# Shaping a minibinder for a FeoB-type G domain

The target is a FeoB-type G domain-containing protein from the archaeal family Methanotrichaceae. The site is a mostly helical surface where leucines, isoleucines and tyrosines lie among charged side chains. Facing it is a 93-residue minibinder.

Target sequence, which may be one domain of the protein: MIRAALIGNPNVGKTEIFNRLTGLSQRVGNFPGVTVEKKAGRMIHRGQEVEVVDLPGTYSLTAHALDELVARDYIVMERPDVIVDIVDGTNLERNLYLTLLLLEMDANLVVALNRWDMVAARGMKIDVEKLSELLGCPVVQTVAITGEGLEDLKNSIVEVAGQKNAKENRAVQNYGDDIEQLINRVEDVIQKSPAPVEKYPRRWLAIKMLEGDERVMEQTRASLSSPQLAEILSIIEAGEAAIR

Starting binder: DDVLDRYRPDISVDDDDDDDDTVRELLIWLLRLALALIAGDDDAVRYVTSGDFPEIREAMDRVFRKSPWRFILRYRMIMNLLRRAVEDYRRDR

Folding the sequences together gives this model.
């Protein structure tokens, strides 16, 4: 069964798309350990069952706010097969900031470019094919309130979920040789401890440790030996001196 | 200049501001340029190649001093997007 997660900025039409994808098959609960509502449902498309989870709306994935933490933790720990990023086409650049953060997480991404009716009505010009090429992922035009584009969106969800290598073509994730070597060094240290690797994507974990992400450091401290932690901190400090 | 006004950032950097908010606004500004480039906007190319972004440079320097890793990782991501957008623009022209 394919596992899909919906994400997007607040008020982009995500709820309407969720409802149209899942119809009557919705269930409501909470995300683990918090009082944040979790909506999930199912769709069947071209003989494939898809579980759809509605993540909290967010502008960022820094995990400073509870909704950001919930969305980030779901993506890195539950590892959905595909993430559907609902983007308001009338406010494209602000919505794409979240899109970039999702690409950094190495997500299998489909962008639903929503409010396409308003884009057209306002005379806005968006070259969808070029946007898809720039981002390295499918971009599907949708109008959530009418359901326009949802069959194409469902097609893309199933197609992307079946592709193992789509994310490897994204140049966005290459930080340059100097930083990539530091990421690799942190990954090598993490690889010696299986616990952090099994919970998190190893590259993402290395990136967050370089950033000094407090949540990641707190969550992984018990899984790292004192020599491993000291080595990671040394890499962070030496790297900071080199990029300054 | 109309080109500078169209692409001028609306970013305020305060020592007390959340670094993530400042980085986010800088990256949104860079995304606006990338989107304009793939749309074939010749004015965006002139702005990027003019090479002087005094309003942005000070904001970038302050954020880099406070959070060098968080800034540099995001900055390099968006510069990759900008490079791809420039290549696309040149291929179509």
């Amino acid at each position: 069964m394919i596992r899909a997660a919906l994400i997007g900025n607040p008020n982009v039409g995500k709820t309407e798309i969720f409802n149209r994808l899942t119809g009557l098959s919705q269930r409501v609960g909470n995300f683990p350990g918090v009082t944040v509502e979790k909506k999930a449902g199912r769709m069947i498309h071209r003989g494939q069952e898809v579980e759809v989870v509605d993540l909290p709306g967010t502008y960022s994935l820094t995990a400073h706010a509870l909704d950001e933490l919930v969305a980030r933790d779901y993506i890195v720990m539950e590892r959905p097969d595909v993430i559907v990023d609902i983007v308001d086409g009338t406010n494209l650049e602000r919505n794409l900031y979240l899109t970039l953060l999702l690409l950094e997480m190495d997500a299998n991404l489909v962008v639903a470019l929503n409010r396409w009716d308003m884009v057209a009505a306002r005379g806005m010009k968006i070259d969808v094919e070029k946007l898809s090429e720039l981002l390295g992922c499918p971009v599907v035009q949708t109008v959530a309130i009418t359901g326009e584009g949802l069959e194409d969106l469902k097609n893309s969800i199933v197609e992307v979920a079946g592709q193992k290598n789509a994310k490897e073509n994204r140049a966005v994730q290459n930080y340059g040789d100097d930083i990539e070597q530091l990421i690799n060094r942190v990954e090598d240290v993490i690889q010696k401890s299986p616990a952090p690797v099994e919970k998190y994507p190893r590259r993402w974990l290395a990136i967050k440790m370089l950033e000094g992400d407090e949540r990641v450091m707190e969550q992984t401290r018990a899984s790292l030996s004192s020599p491993q932690l000291a080595e990671i901190l040394s890499i962070i400090e030496a790297g900071e001196a080199a990029i300054r | 200049d109309d080109v500078l006004d169209r692409y001028r950032p609306d970013i305020s950097v305060d020592d007390d501001d959340d670094d993530d908010d400042t980085v986010r606004e800088l990256l949104i500004w860079l995304l606006r340029l990338a989107l304009a480039l793939i749309a074939g906007d010749d004015d965006a190319v002139r702005y990027v190649t003019s090479g002087d972004f005094p309003e942005i440079r000070e904001a970038m320097d302050r954020v880099f001093r406070k959070s060098p890793w968080r800034f540099i990782l995001r900055y390099r991501m968006i510069m990759n997007l900008l490079r791809r957008a420039v290549e696309d623009y040149r291929r179509d022209r």

All structures and outcomes here are computed predictions, and none has been checked by experiment. Each step makes one or two substitutions in the baseline, the best design up to that point. Residues belong to the binder unless identified as the target's.

## Helices 2, 4 and 5

Step 1 makes R24H/F64W, and predicted binding stays about the same. On helix 2, histidine still rests against target Y97 and removes a positive charge near target R94. On helix 4, tryptophan meets target I243 and R244, as phenylalanine does. With the packing partners unchanged, the starting design remains the baseline.

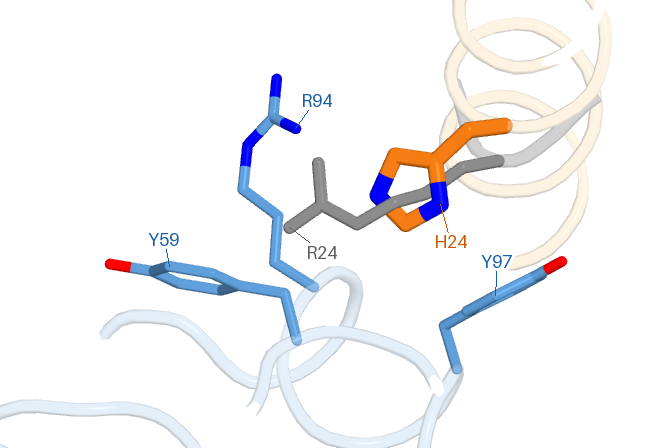
R24H beside target Y59, R94 and Y97, with the old side chain in gray, the new one in orange and target residues in blue. Here and below, any dashes link polar atoms that lie close in one sampled model; the text goes by what most predictions agree on, which may be fewer bonds.

In step 2, L31D/L73F is predicted to bind more weakly. L31 on helix 2 lies against target L96, Y97 and L100, whereas aspartate loses the latter two and sits by the target's acidic E93. On helix 5, phenylalanine extends position 73's reach to target I183, I207 and L210. A charge in a nonpolar patch is the likelier culprit, though neither substitution is tested alone.

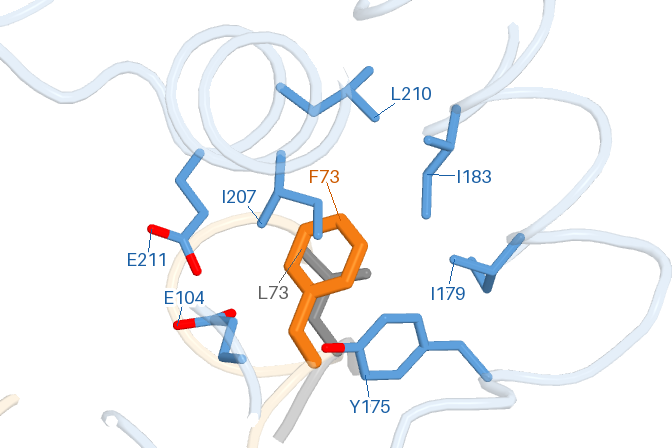
L73F among target Y175, I179, I183, I207, L210 and E211.

Step 3, D18I/E25F, also weakens predicted binding. Loop position 18 has no lasting contact with the target in either form. E25 on helix 2 forms a salt bridge with target R94, and phenylalanine puts nothing in its place, which plausibly explains the decline.

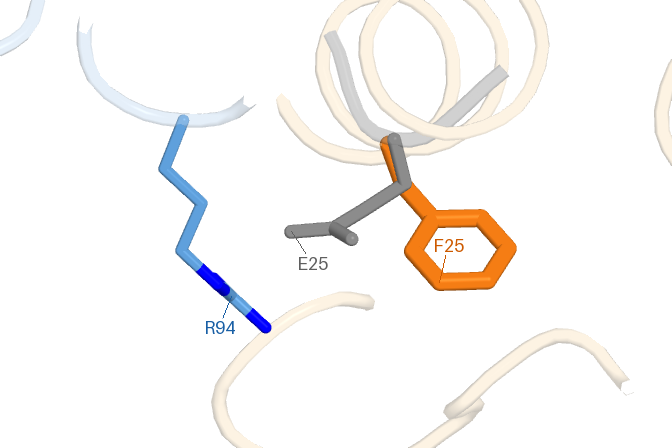
E25F next to target R94.

Step 4 tries L31R alone, and the design is predicted to bind far more weakly. Arginine still touches target L96 and Y97 and adds a hydrogen bond to the backbone of target E93, but it loses target L100. Together with the aspartate result, this suggests that the patch resists charge of either sign, since burying a charged group means stripping away its water.

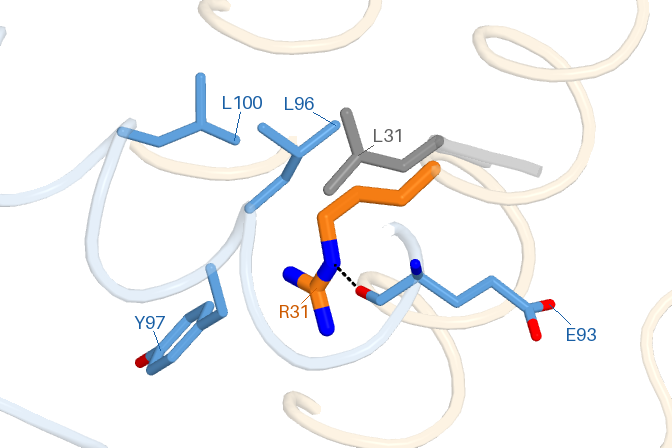
L31R with target E93, L96, Y97 and L100.

With A85L in step 5, predicted affinity hardly moves. The helix 5 alanine only grazes target L134, while leucine settles against both that residue and target K130. Neighboring R84, however, loses its own hold on target L134, so the larger side chain may simply trade one contact for another.

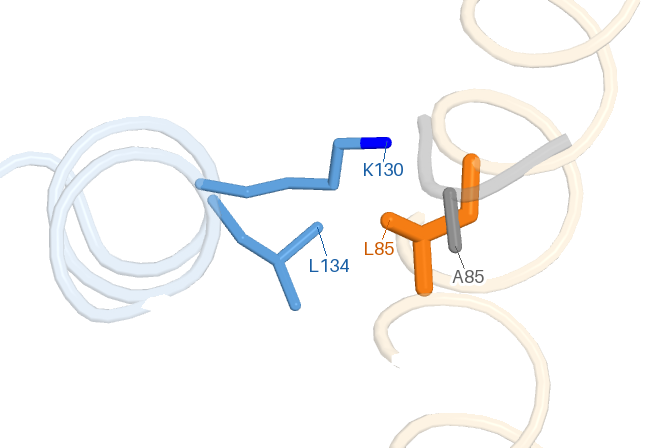
A85L beside target K130 and L134.

Step 6 introduces I28Q/R83W, which is predicted to bind more weakly. I28 on helix 2 spans target E93, R94 and Y97, but glutamine touches only the arginine, and the binder's E25 salt bridge disappears too. Position 83 on helix 5 makes no steady contact before or after, so the lost nonpolar packing at 28 is the more probable cause.

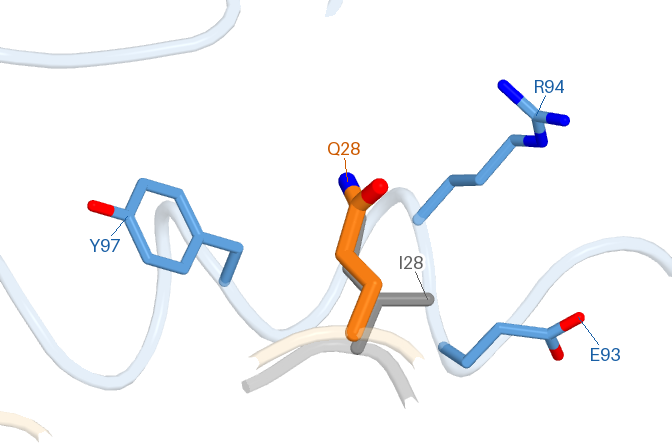
I28Q facing target E93, R94 and Y97.

## Position 64 and the flanking helices

Step 7 makes F64L, and the design is predicted to bind more tightly. Phenylalanine lies against I243 and R244 at the end of the target chain, while leucine merely brushes the arginine. Elsewhere, W69 and N80 gain hydrogen bonds to the backbones of target L210 and V172, respectively, although L35 loses its packing. The local contacts do not explain the gain; perhaps the smaller residue lets helix 5 settle differently. F64L joins the baseline.

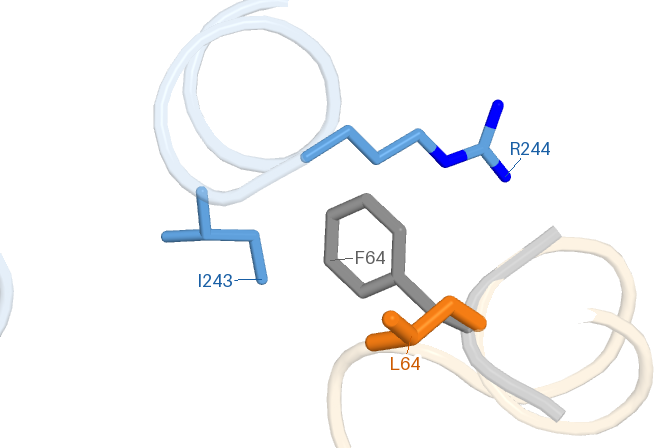
F64L near target I243 and R244.

Weaker binding is predicted for step 8, R74M/L81Q, both on helix 5. Methionine gives up salt bridges to target E104 and E211 and lies against target L100 and L101. Glutamine keeps leucine's partners, target L134 and V172, and adds hydrogen bonds to the target backbone. Either the lost charge pairs or a polar amide in nonpolar surroundings could be responsible.

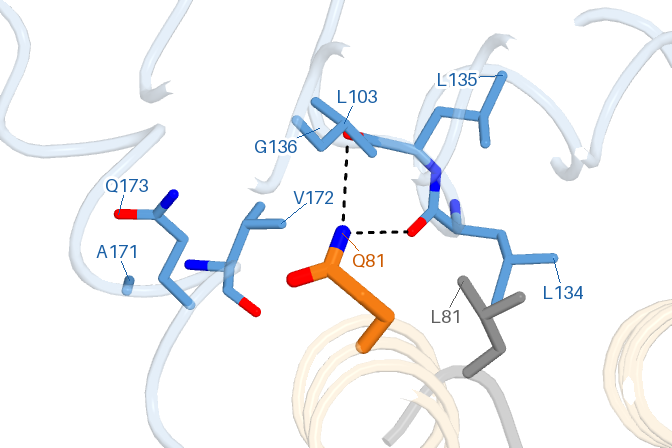
L81Q amid target residues including L134, L135 and V172.

In step 9, R32L/L64S is predicted to bind more weakly. Position 32 on helix 2 touches target E93 as either residue, though leucine cannot complement its charge. Serine at 64 loses the light contact with target R244, and W69 loses its hydrogen bond to target L210. The cost cannot be assigned to one substitution.

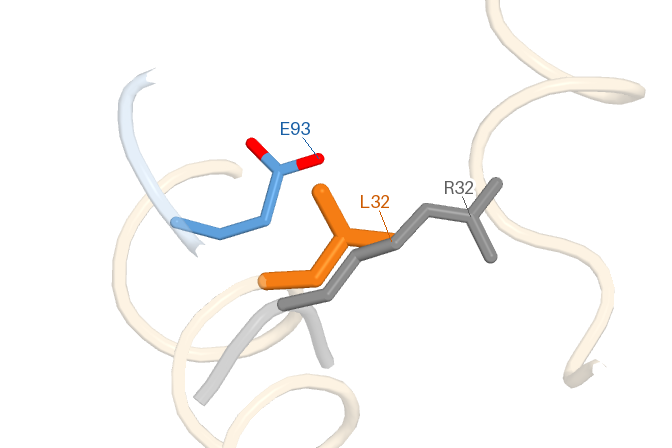
R32L alongside target E93.

Step 10 pairs D20E/L64D, and predicted affinity again falls. On helix 2, D20 forms a hydrogen bond with target H64, whereas the longer glutamate only skims target T62. Aspartate at binder position 64 makes no lasting contact. That position may prefer a nonpolar residue, but both polar replacements arrive with a second substitution.

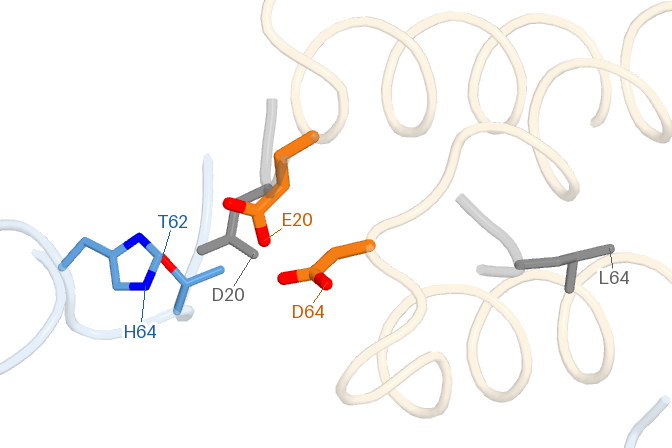
D20E and L64D, with target T62 and H64.

## Position 28 and the approach to helix 5

Step 11, I28V, leaves predicted binding essentially unchanged. Valine is one carbon smaller but still reaches target E93, R94 and Y97. Unlike glutamine, it preserves a branched nonpolar surface, which appears to be enough. The baseline keeps isoleucine.

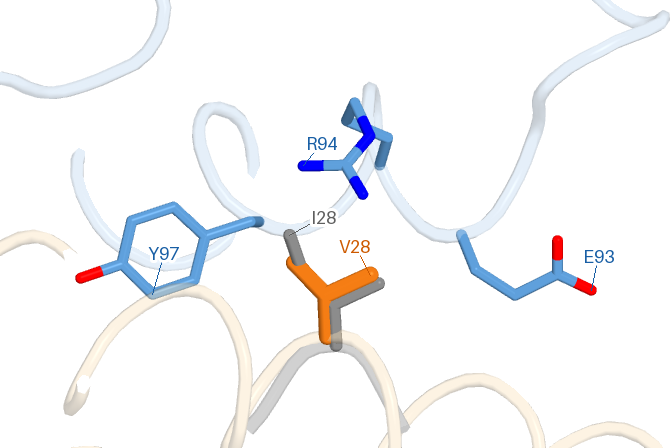
I28V against target E93, R94 and Y97.

P68S in step 12 is predicted to bind about as tightly as the baseline. The proline, in the loop before helix 5, leans on target E240, while serine just reaches target R244. W69 loses some contacts and L35 regains others, shifts that may offset each other. Proline stays.

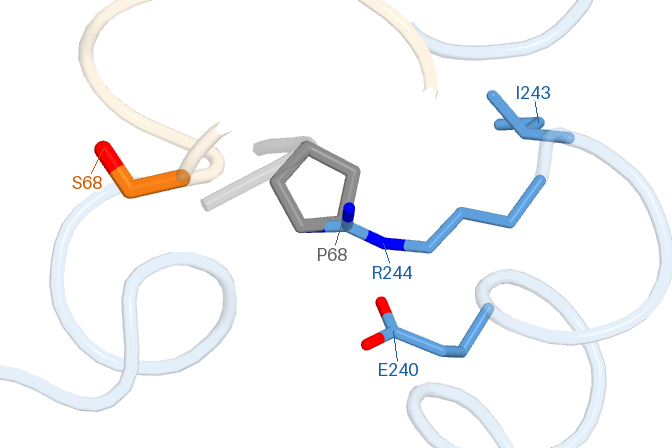
P68S near target E240, I243 and R244.

Step 13 makes W69F, with no clear change in predicted affinity. Phenylalanine loses target I179 and the hydrogen bond to the backbone of target L210, but retains tryptophan's other partners, including target L182, E211 and I243. Aromatic packing therefore seems to matter more here than the hydrogen bond. The substitution is not carried forward.

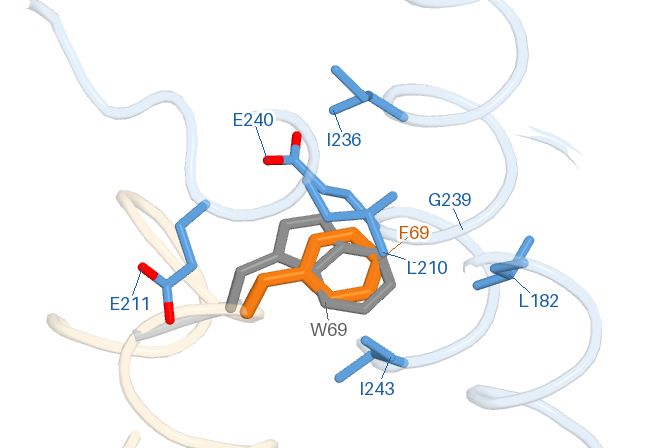
W69F surrounded by target L182, L210, E211, G239, E240 and I243.

For step 14, R76Y, the prediction is weaker binding. Both side chains lie against target Y175 and I179, but only arginine forms a salt bridge with target D178 and a hydrogen bond to the backbone of target Y175. Because its packing partners survive, these polar interactions are probably what position 76 misses.

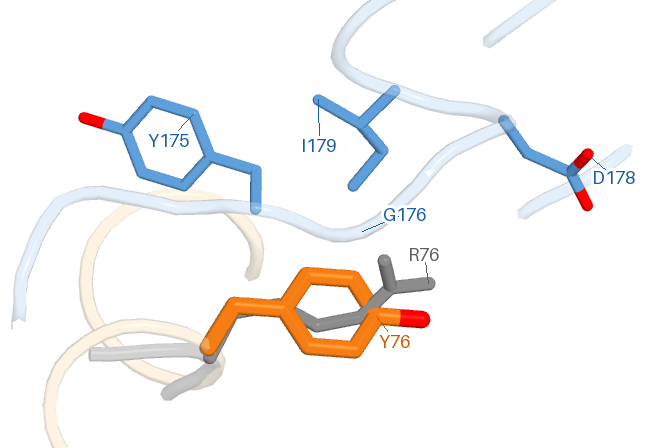
R76Y with target Y175, G176, D178 and I179.

## Around target Y97 and L100

Step 15 brings R24Y/R70P, which is predicted to bind more tightly. Tyrosine keeps the contact with target Y97 and removes the like charge near target R94. Proline touches target E211, as arginine does, and sits at the start of helix 5, where its rigid ring is often well tolerated. Either could help, although step 1 also removes the charge at 24 without a net gain. Both substitutions enter the baseline.

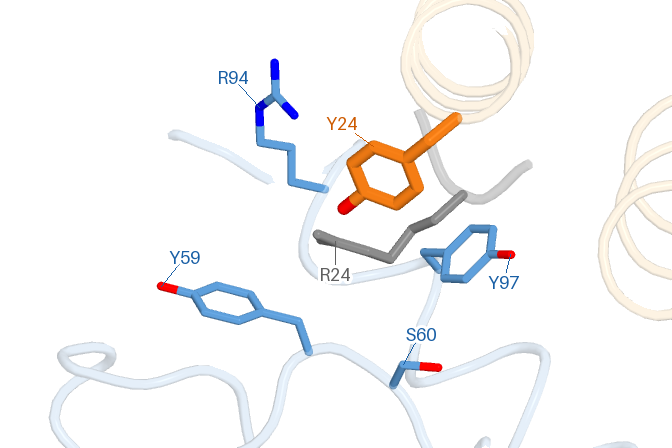
R24Y beside target Y59, S60, R94 and Y97.

Step 16 tests R74M on its own, and predicted binding holds level. Methionine loses the salt bridge to target E104, keeps target Y97 and L101, and adds target L100, so nonpolar packing may compensate for the charge pair. This points toward L81Q as the problem in step 8, though the baseline has since changed. Arginine is retained.

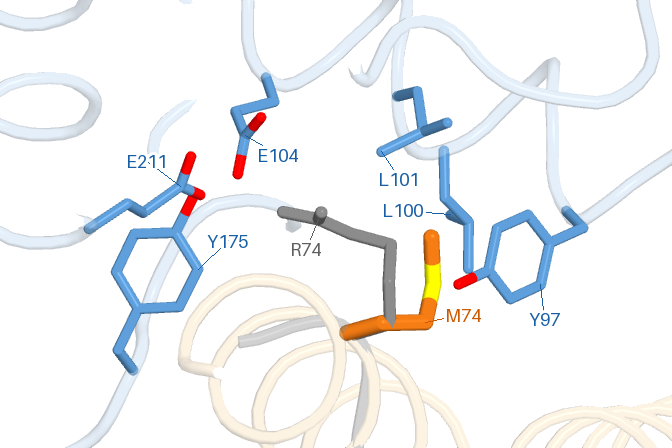
R74M among target Y97, L100, L101 and E104.

In step 17, D5G/M77F makes little difference to predicted affinity. Position 5 on helix 1 has no steady target contact either way. On helix 5, phenylalanine keeps methionine's partners and adds target L103 and E104, while L27 and L31 slip off target Y97. Gains and losses may cancel, and the baseline stands.

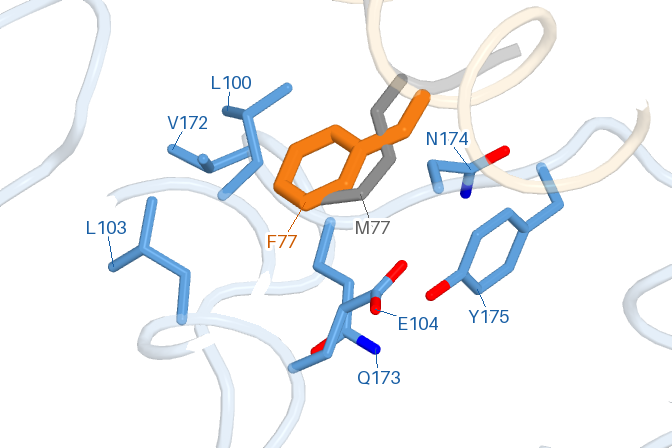
M77F with target L100, L103, E104, V172, Q173 and Y175.

Step 18, R32Q/R74I, is predicted to bind on a par with the baseline. Glutamine maintains the contact with target E93. Isoleucine, like methionine, exchanges the salt bridge to target E104 for contact with target L100, again suggesting that position 74 can do without its charge. Neither substitution is kept.

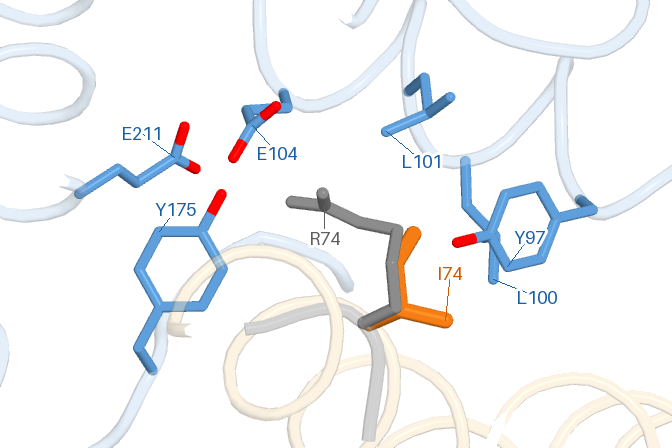
R74I facing target Y97, L100, L101 and E104.

## The whole interface

The best design carries R24Y/F64L/R70P. It is predicted to bind far more tightly than the starting binder, and its interface is modelled with confidence.

Final binder: DDVLDRYRPDISVDDDDDDDDTVYELLIWLLRLALALIAGDDDAVRYVTSGDFPEIREAMDRVLRKSPWPFILRYRMIMNLLRRAVEDYRRDR

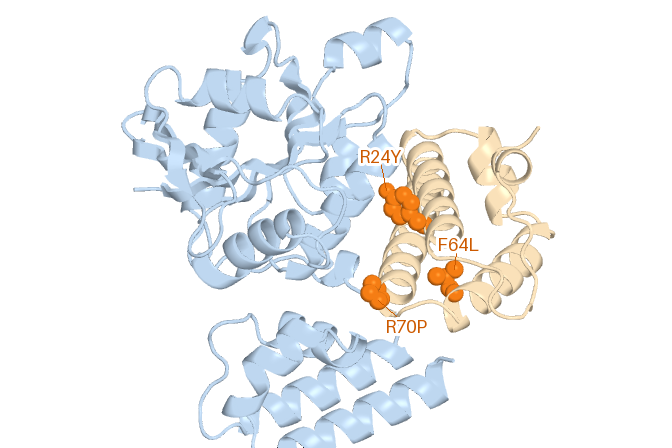
The final complex, with the target in pale blue, the binder in pale orange and the side chains that differ from the start as orange spheres.

The predictions favor a binder that lays helices 2 and 5 across the site. On helix 2, they favor leucine at 31 against target L96 and Y97, isoleucine or valine at 28, and probably an acid at 25 to pair with target R94. On helix 5, they favor arginine at 76 for target D178 and probably leucine at 81 for target L134. Either tryptophan or phenylalanine serves at 69, and position 74 accepts arginine, methionine or isoleucine.

The predicted gains come from around this core: leucine at 64, and tyrosine at 24 together with proline at 70. Larger side chains at 73, 77 and 85 add contacts without improving the designs that carry them. Above all, the predictions argue against a charge at 31. They also disfavor losing the polar interactions at 76 and, less certainly, placing polar residues at 28, 64 or 81.